The surface this binder covers lies mostly near the start of the target's chain. It takes in the N-terminal tail, neighbouring strands with exposed hydrophobic side chains, and a lysine and an aspartate from much later in the sequence. The target is a ferredoxin from Hyphomicrobiales, and the binder is a 114-residue nanobody.

Target sequence: MADGAFTVIDRAGASHLLPGIDGMSLMEILRAAEMPIKATCGGAAACGTCHVFVEPDYAARLPEPNEEEQDQLDHILCVEANSRLACQILWDKKKIDGLSVTLAPEE

Starting nanobody: QVQLVETGGGLVQPGGSLRLSCTASGFTIDDKLLTWYRQAPGKQRELVAVISSDDDSRNYTDSVRGRFTISRDNTKNMVYLQMNSLKPEDTAVYYCNVFGDSSWGQGTQVTVSS

Computed backbone of the complex, before any changes:
């Protein structure tokens, strides 16, 4: 298994280390760690409740959002250039070990 | 029977060092993501250090980076946490764990007090 860790910055600005686990999305890891995200659609890219901001250096390493993810991002009020849905980011140690993400404001 | 037992905690002055040990029994740690967590009174348990299963790459929470070192010895089935330059805010019960395991050992108390 190609595992590691990443950092999430919560809405209060506090930093939390979380494990990166092969086979899991960042949304699944965030939920397992009881971080405050709703993930209402359960990872189907049908809602924006797992919205995070990805540190720009790491954002460039990720695949571009597909049409389904982009459609959901287009409905998010606080979207930024580095916005992603955490359910669409699969753990990939070679690309994102050590990345930082920030939880977006609830909408 | 899967078990993780933490030892090596104690009372230490600020600036001091401690080495925590974790003995695994009932399974082998070779292919596991190994972790140290800590929990201070009245606070949630937080992940402090991670060592990967594949290449032993290490990650740390910001408050301990540069001061703590996680390591493993697969031949002894043990995990370690070397804690240097200890601060009062490091005071907590420390637990080792394997990701995905919901059972926790008793932990080992670390108290940093002047």

Residues are numbered sequentially along each chain, without an antibody numbering scheme. At the outset, the nanobody's CDR2 loop makes polar contacts with target M1, D3, K93 and D97. L33 in CDR1 rests against target D3, while framework L47 and F99 in CDR3 cover hydrophobic target residues between L17 and M24.

All structures and outcomes here are computed rather than measured, with each effect judged by comparing how predicted interfaces score. Every candidate is made from, and compared with, the best design so far, called the parent sequence.

## Candidate 1: valine at 57

What does S57->V do in CDR2?

Result: The modelled interaction gets much weaker. S57 hydrogen-bonds to target K93, a helix residue, and valine has no hydroxyl to do the same. Losing that bond is a plausible cause, though the variant cannot be placed reliably on the target.

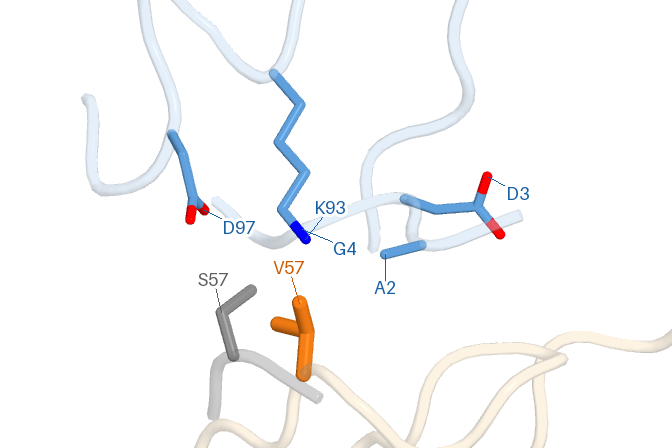
S57->V near target D3, K93 and D97, with the old side chain in gray, the new one in orange and target residues in blue. Throughout, dashed lines are the polar contacts of just the one model drawn; some don't hold up in repeat predictions, and the text doesn't count them.

## Candidate 2: aspartate at 53

How does CDR2 respond to the added negative charge of S53->D?

Result: This candidate ranks far worse. S53 hydrogen-bonds to target D3 and the backbone of target M1, whereas the variant has no dependable binding geometry. An aspartate here would probably repel target D3.

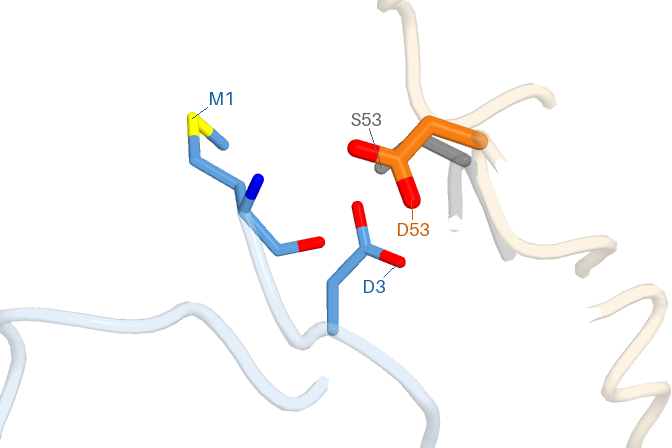
S53->D laid onto the parent's pose, beside target M1 and D3.

## Candidate 3: histidine at 52

What happens when S52->H puts a ring into CDR2?

Result: The edit is predicted to weaken binding sharply. The small S52 hydrogen-bonds to target K93. Histidine can form hydrogen bonds too, but its ring may not fit the same space, and its contacts are too uncertain to check.

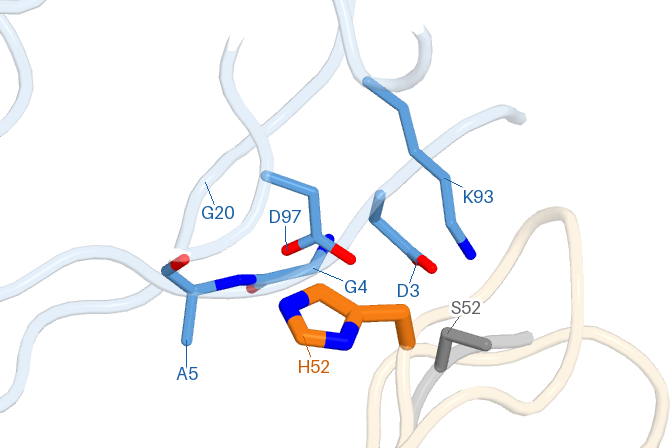
S52->H overlaid on the parent's pose, with target D3, K93 and D97.

## Candidate 4: lysine at 33

Does a positive charge suit CDR1, as in L33->K?

Result: The candidate is far inferior by the score. L33 lies against target D3, so lysine might have offered a salt bridge, yet no convincing complex emerges. Perhaps this position needs nonpolar packing, and stripping water from a charged group costs too much.

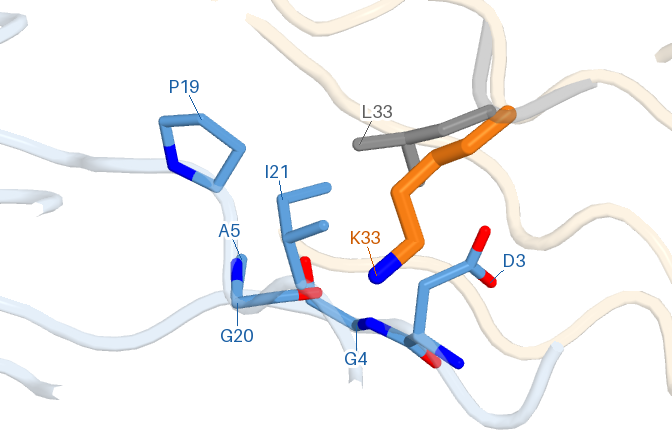
L33->K placed on the parent's pose, among target D3, G4, P19 and I21.

## Candidate 5: arginine at 52, glycine at 57

How do the CDR2 edits S52->R and S57->G fare together?

Result: They are predicted to diminish binding greatly. Both serines hydrogen-bond to target K93, and without them the nanobody's placement is uncertain. Arginine brings a like charge toward that lysine, while glycine removes a hydroxyl and loosens the backbone. Either could be responsible.

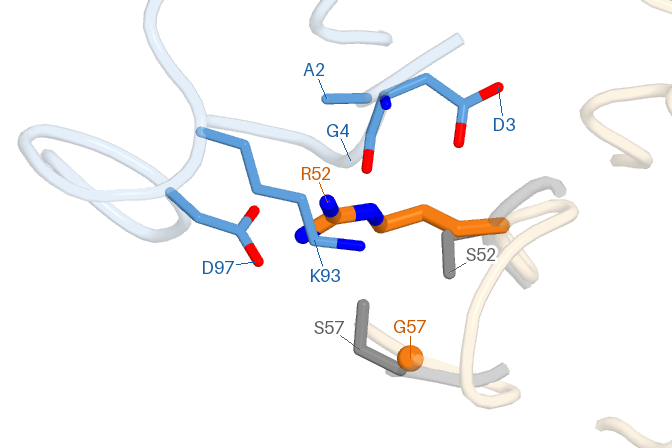
S52->R and S57->G laid onto the parent's pose, near target D3, K93 and D97.

## Candidate 6: phenylalanine at 33, alanine at 53

What comes of combining L33->F in CDR1 with S53->A in CDR2?

Result: The pair ranks much worse. Alanine lacks the hydroxyl that S53 presents to target M1 and D3, and phenylalanine puts a rigid ring where leucine meets target D3. The new contacts are unresolved, and the two effects cannot be separated.

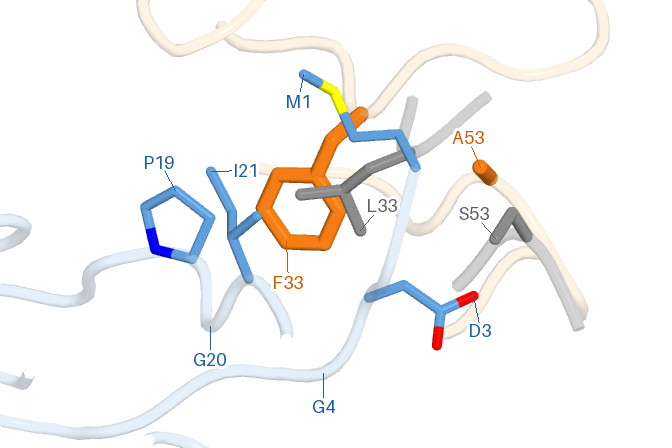
L33->F and S53->A with target M1, D3, P19 and I21.

## Candidate 7: methionine at 33, tyrosine at 99

What about L33->M in CDR1 alongside F99->Y in CDR3?

Result: The modelled interaction gets stronger, and both edits enter the parent sequence. M33 keeps leucine's contact with target D3. Y99 still covers target P19 and I21 but no longer reaches target M24.

Flexible methionine may settle more easily against the target's tail, and tyrosine keeps an aromatic face for the proline. The contacts alone do not explain the gain, however, and neither edit can claim it individually.

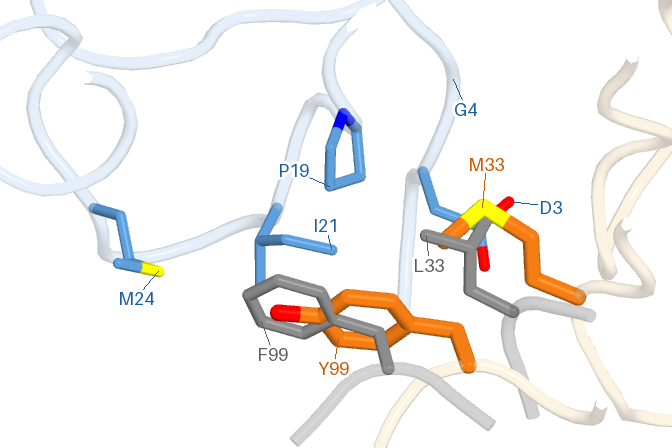
L33->M and F99->Y with target D3, P19, I21 and M24.

## Candidate 8: arginine at 53, leucine at 59

How does the new parent sequence take S53->R and N59->L, both in CDR2?

Result: By the score, this candidate is far inferior. In the parent sequence, S53 hydrogen-bonds to target D3, while N59 touches target A5 and hydrogen-bonds to target D97. Leucine is close to asparagine in size but cannot make that side-chain bond. With no trustworthy arrangement to inspect, this candidate alone cannot tell us which edit matters.

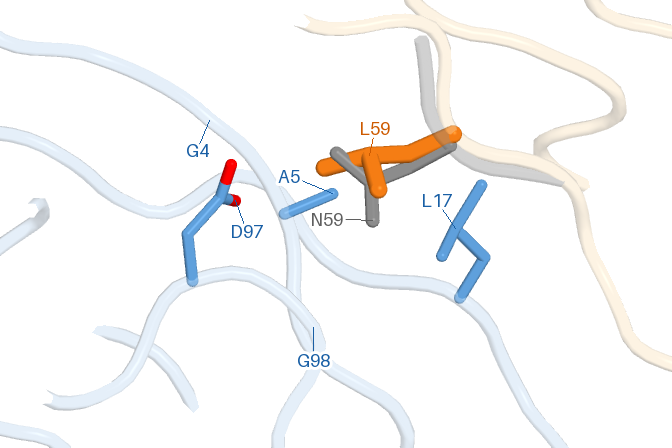
N59->L overlaid on the parent's pose, near target A5, L17 and D97.

## Candidate 9: arginine at 53

What does S53->R do by itself?

Result: It is predicted to boost binding and is carried forward with M33 and Y99. R53 gives up serine's side-chain hydrogen bond to target D3, keeps the backbone one, and lies along target M1 and D3. Its length and positive charge plausibly suit this acidic stretch of tail.

The neighbours adjust too. M33 gains contact with target A2 and G4, S52 trades its packing against target D3 and its bond to target K93 for a hydrogen bond to target D3, and D54 stops resting against target K93. In hindsight, N59->L is the likely problem in candidate 8.

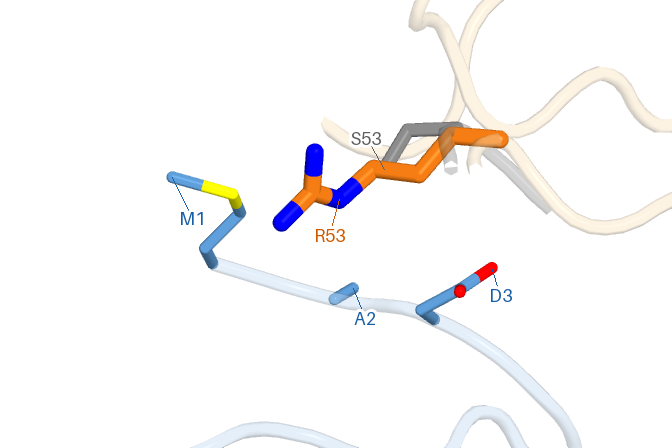
S53->R beside target M1, A2 and D3.

## Candidate 10: aspartate at 59

Can an acid stand in for an amide in CDR2, through N59->D?

Result: Predicted binding falls steeply. N59 sits against target A5 and hydrogen-bonds to target D97, but the variant finds no reliable placement. Aspartate keeps the shape while losing the donor group and facing a like charge. Together with the leucine result, this suggests that position 59 needs a hydrogen-bond donor.

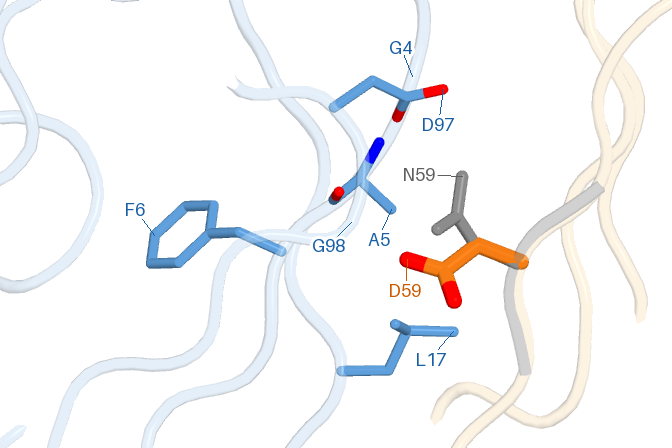
N59->D laid onto the parent's pose, with target A5, D97 and G98.

## Candidate 11: glutamine at 53, tyrosine at 57

Where does a candidate with R53->Q and S57->Y in CDR2 land?

Result: It ranks far worse than the parent sequence. R53 lines target M1 and D3, and S57 now hydrogen-bonds to target K93 and D97. Glutamine drops the positive charge, and tyrosine holds its hydroxyl much farther out than serine does. Either might disturb the fit, but the predicted complex is too doubtful to show how.

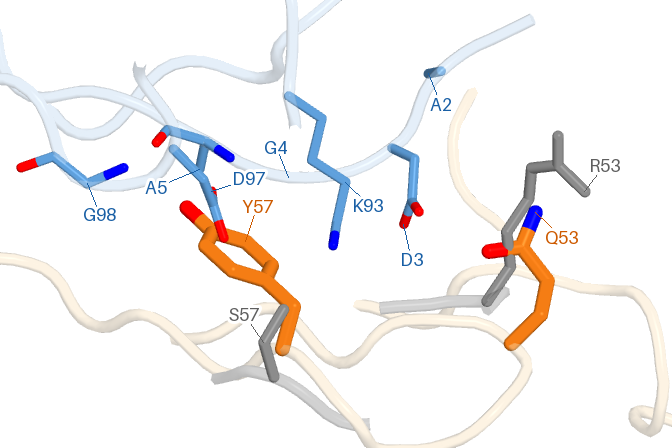
R53->Q and S57->Y placed on the parent's pose, near target D3, K93 and D97.

## Candidate 12: tyrosine at 54

What follows when D54->Y swaps a CDR2 acid for an aromatic ring?

Result: The modelled interaction becomes far weaker. D54 sits near the like charge of target D3, so replacing it might look helpful. Instead, Y54 meets target E80 and N82, outside the original site, and S57 loses its bonds to target K93 and D97. This suggests that the nanobody has shifted to a less favourable position.

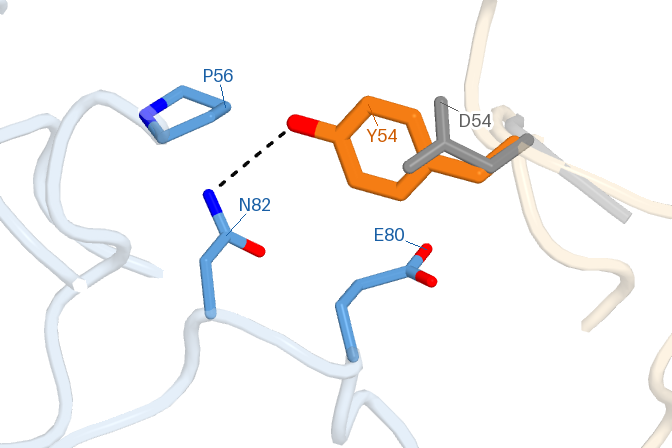
D54->Y with the old binder laid onto the new pose, near target P56, E80 and N82.

## Candidate 13: alanine at 52, serine at 53

How does CDR2 do with the smaller side chains of S52->A and R53->S?

Result: The combination is predicted to weaken binding substantially. A52 touches target D3 but loses serine's hydrogen bond to it. S53 recovers its earlier bonding to target D3 without arginine's packing. M33 also loses contact with target A2 and G4, as does Y99 with target A2. A looser hold on the tail is a reasonable explanation, to which both edits may contribute.

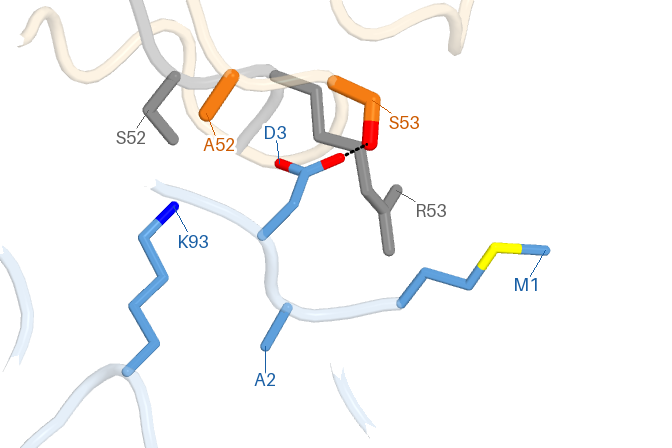
S52->A and R53->S with target M1, A2, D3 and K93.

## Candidate 14: asparagine at 54

What if D54->N removes the charge from this CDR2 position but keeps its shape?

Result: The candidate is greatly inferior by the score. Asparagine should relieve any repulsion from target D3, yet no well-defined complex is predicted. The contacts do not explain this. Since tyrosine also fares poorly, aspartate may help to shape the loop or balance nearby positive charges.

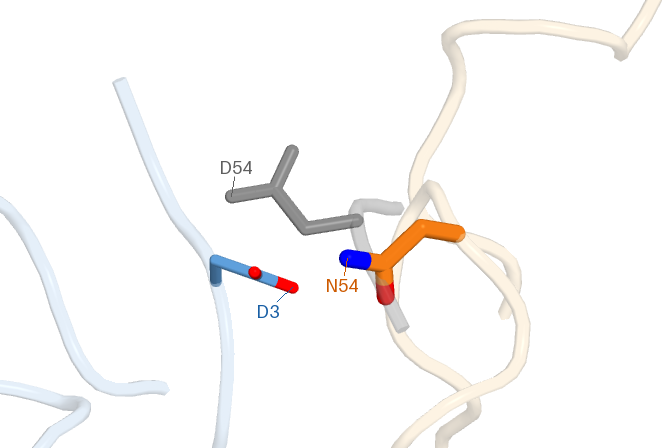
D54->N overlaid on the parent's pose, beside target D3.

## Candidate 15: asparagine at 54, glutamate at 55

Does D54->N behave differently when paired with its CDR2 neighbour D55->E?

Result: This version also ranks far worse. D55 forms a salt bridge with target K93, and glutamate keeps the charge on a longer arm, though where it ends up is uncertain. Because D54->N alone causes a large drop, we learn little about D55->E.

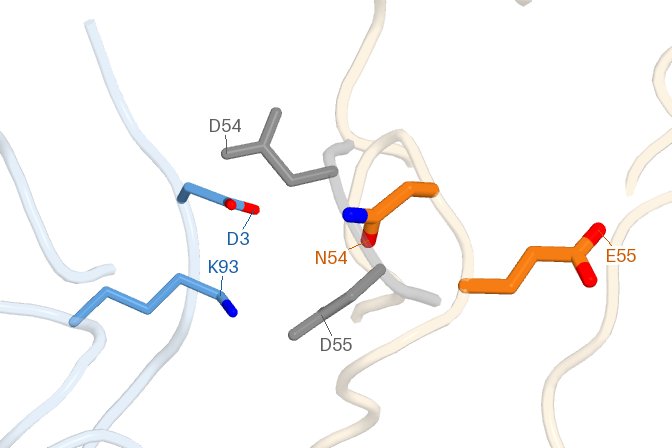
D54->N and D55->E laid onto the parent's pose, with target D3 and K93.

## Candidate 16: leucine at 33, phenylalanine at 99

With R53 in place, what is the effect of restoring the starting CDR1 and CDR3 through M33->L and Y99->F?

Result: The reversal is predicted to diminish binding severely. In the parent sequence, M33 lies along target A2, D3 and G4, and Y99 spans target A2 and P19. The variant cannot be positioned with confidence. This supports keeping M33 and Y99 as a pair, without revealing which matters more.

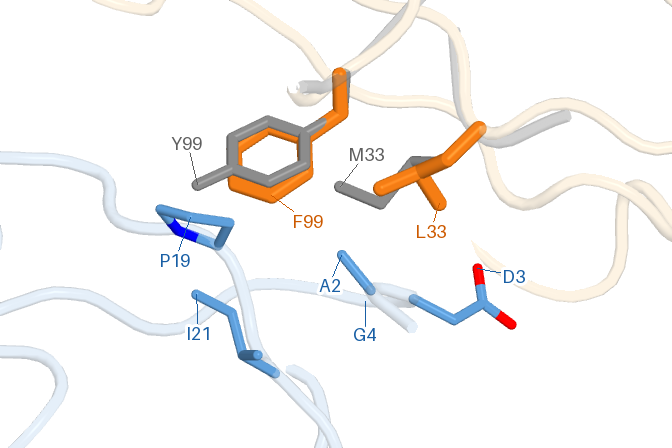
M33->L and Y99->F placed on the parent's pose, among target A2, D3, G4 and P19.

## What this target wants from a binder

The best design is candidate 9, which carries L33->M, S53->R and F99->Y. It ranks far better than the starting nanobody, and its interface is predicted with confidence.

Final nanobody: QVQLVETGGGLVQPGGSLRLSCTASGFTIDDKMLTWYRQAPGKQRELVAVISRDDDSRNYTDSVRGRFTISRDNTKNMVYLQMNSLKPEDTAVYYCNVYGDSSWGQGTQVTVSS

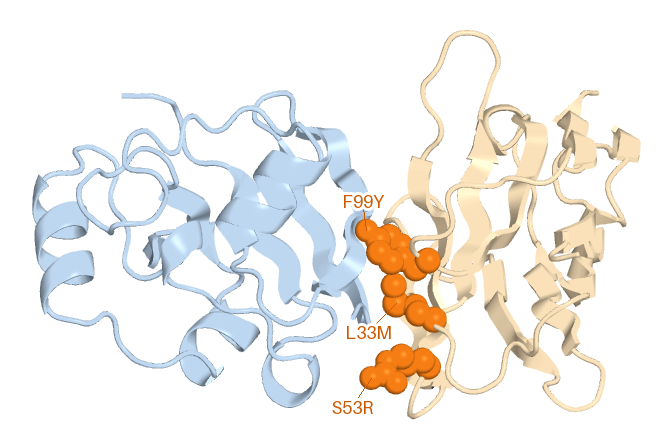
The whole final complex, with the target in pale blue, the binder in pale orange and side chains that differ from the start as orange spheres.

The predictions favour a binder that lies closely along the target's tail, from M1 to G4. In the best design this comes from a flexible, nonpolar methionine at 33, a long, positive arginine at 53, and an aromatic tyrosine at 99 that also covers target P19. In the framework, L47 meets target L17 and L18 and D62 hydrogen-bonds to target S15, although no edit tests either position.

Elsewhere in CDR2, the predictions favour short polar side chains: S52 for target D3, S57 for target K93 and D97, and the donor amide of N59 for target D97. They also favour keeping D54, despite its like-charged neighbour on the target. D55 supplies a salt bridge to target K93 but is never edited alone.

The edits to avoid, on these predictions, are lysine at 33, an acid at 53 or 59, bulkier replacements for the serines at 52 and 57, and tyrosine or asparagine at 54. Charge matching alone is a poor guide here: beside the same target D3, arginine at 53 is predicted to strengthen binding, while lysine at 33 is predicted to weaken it greatly.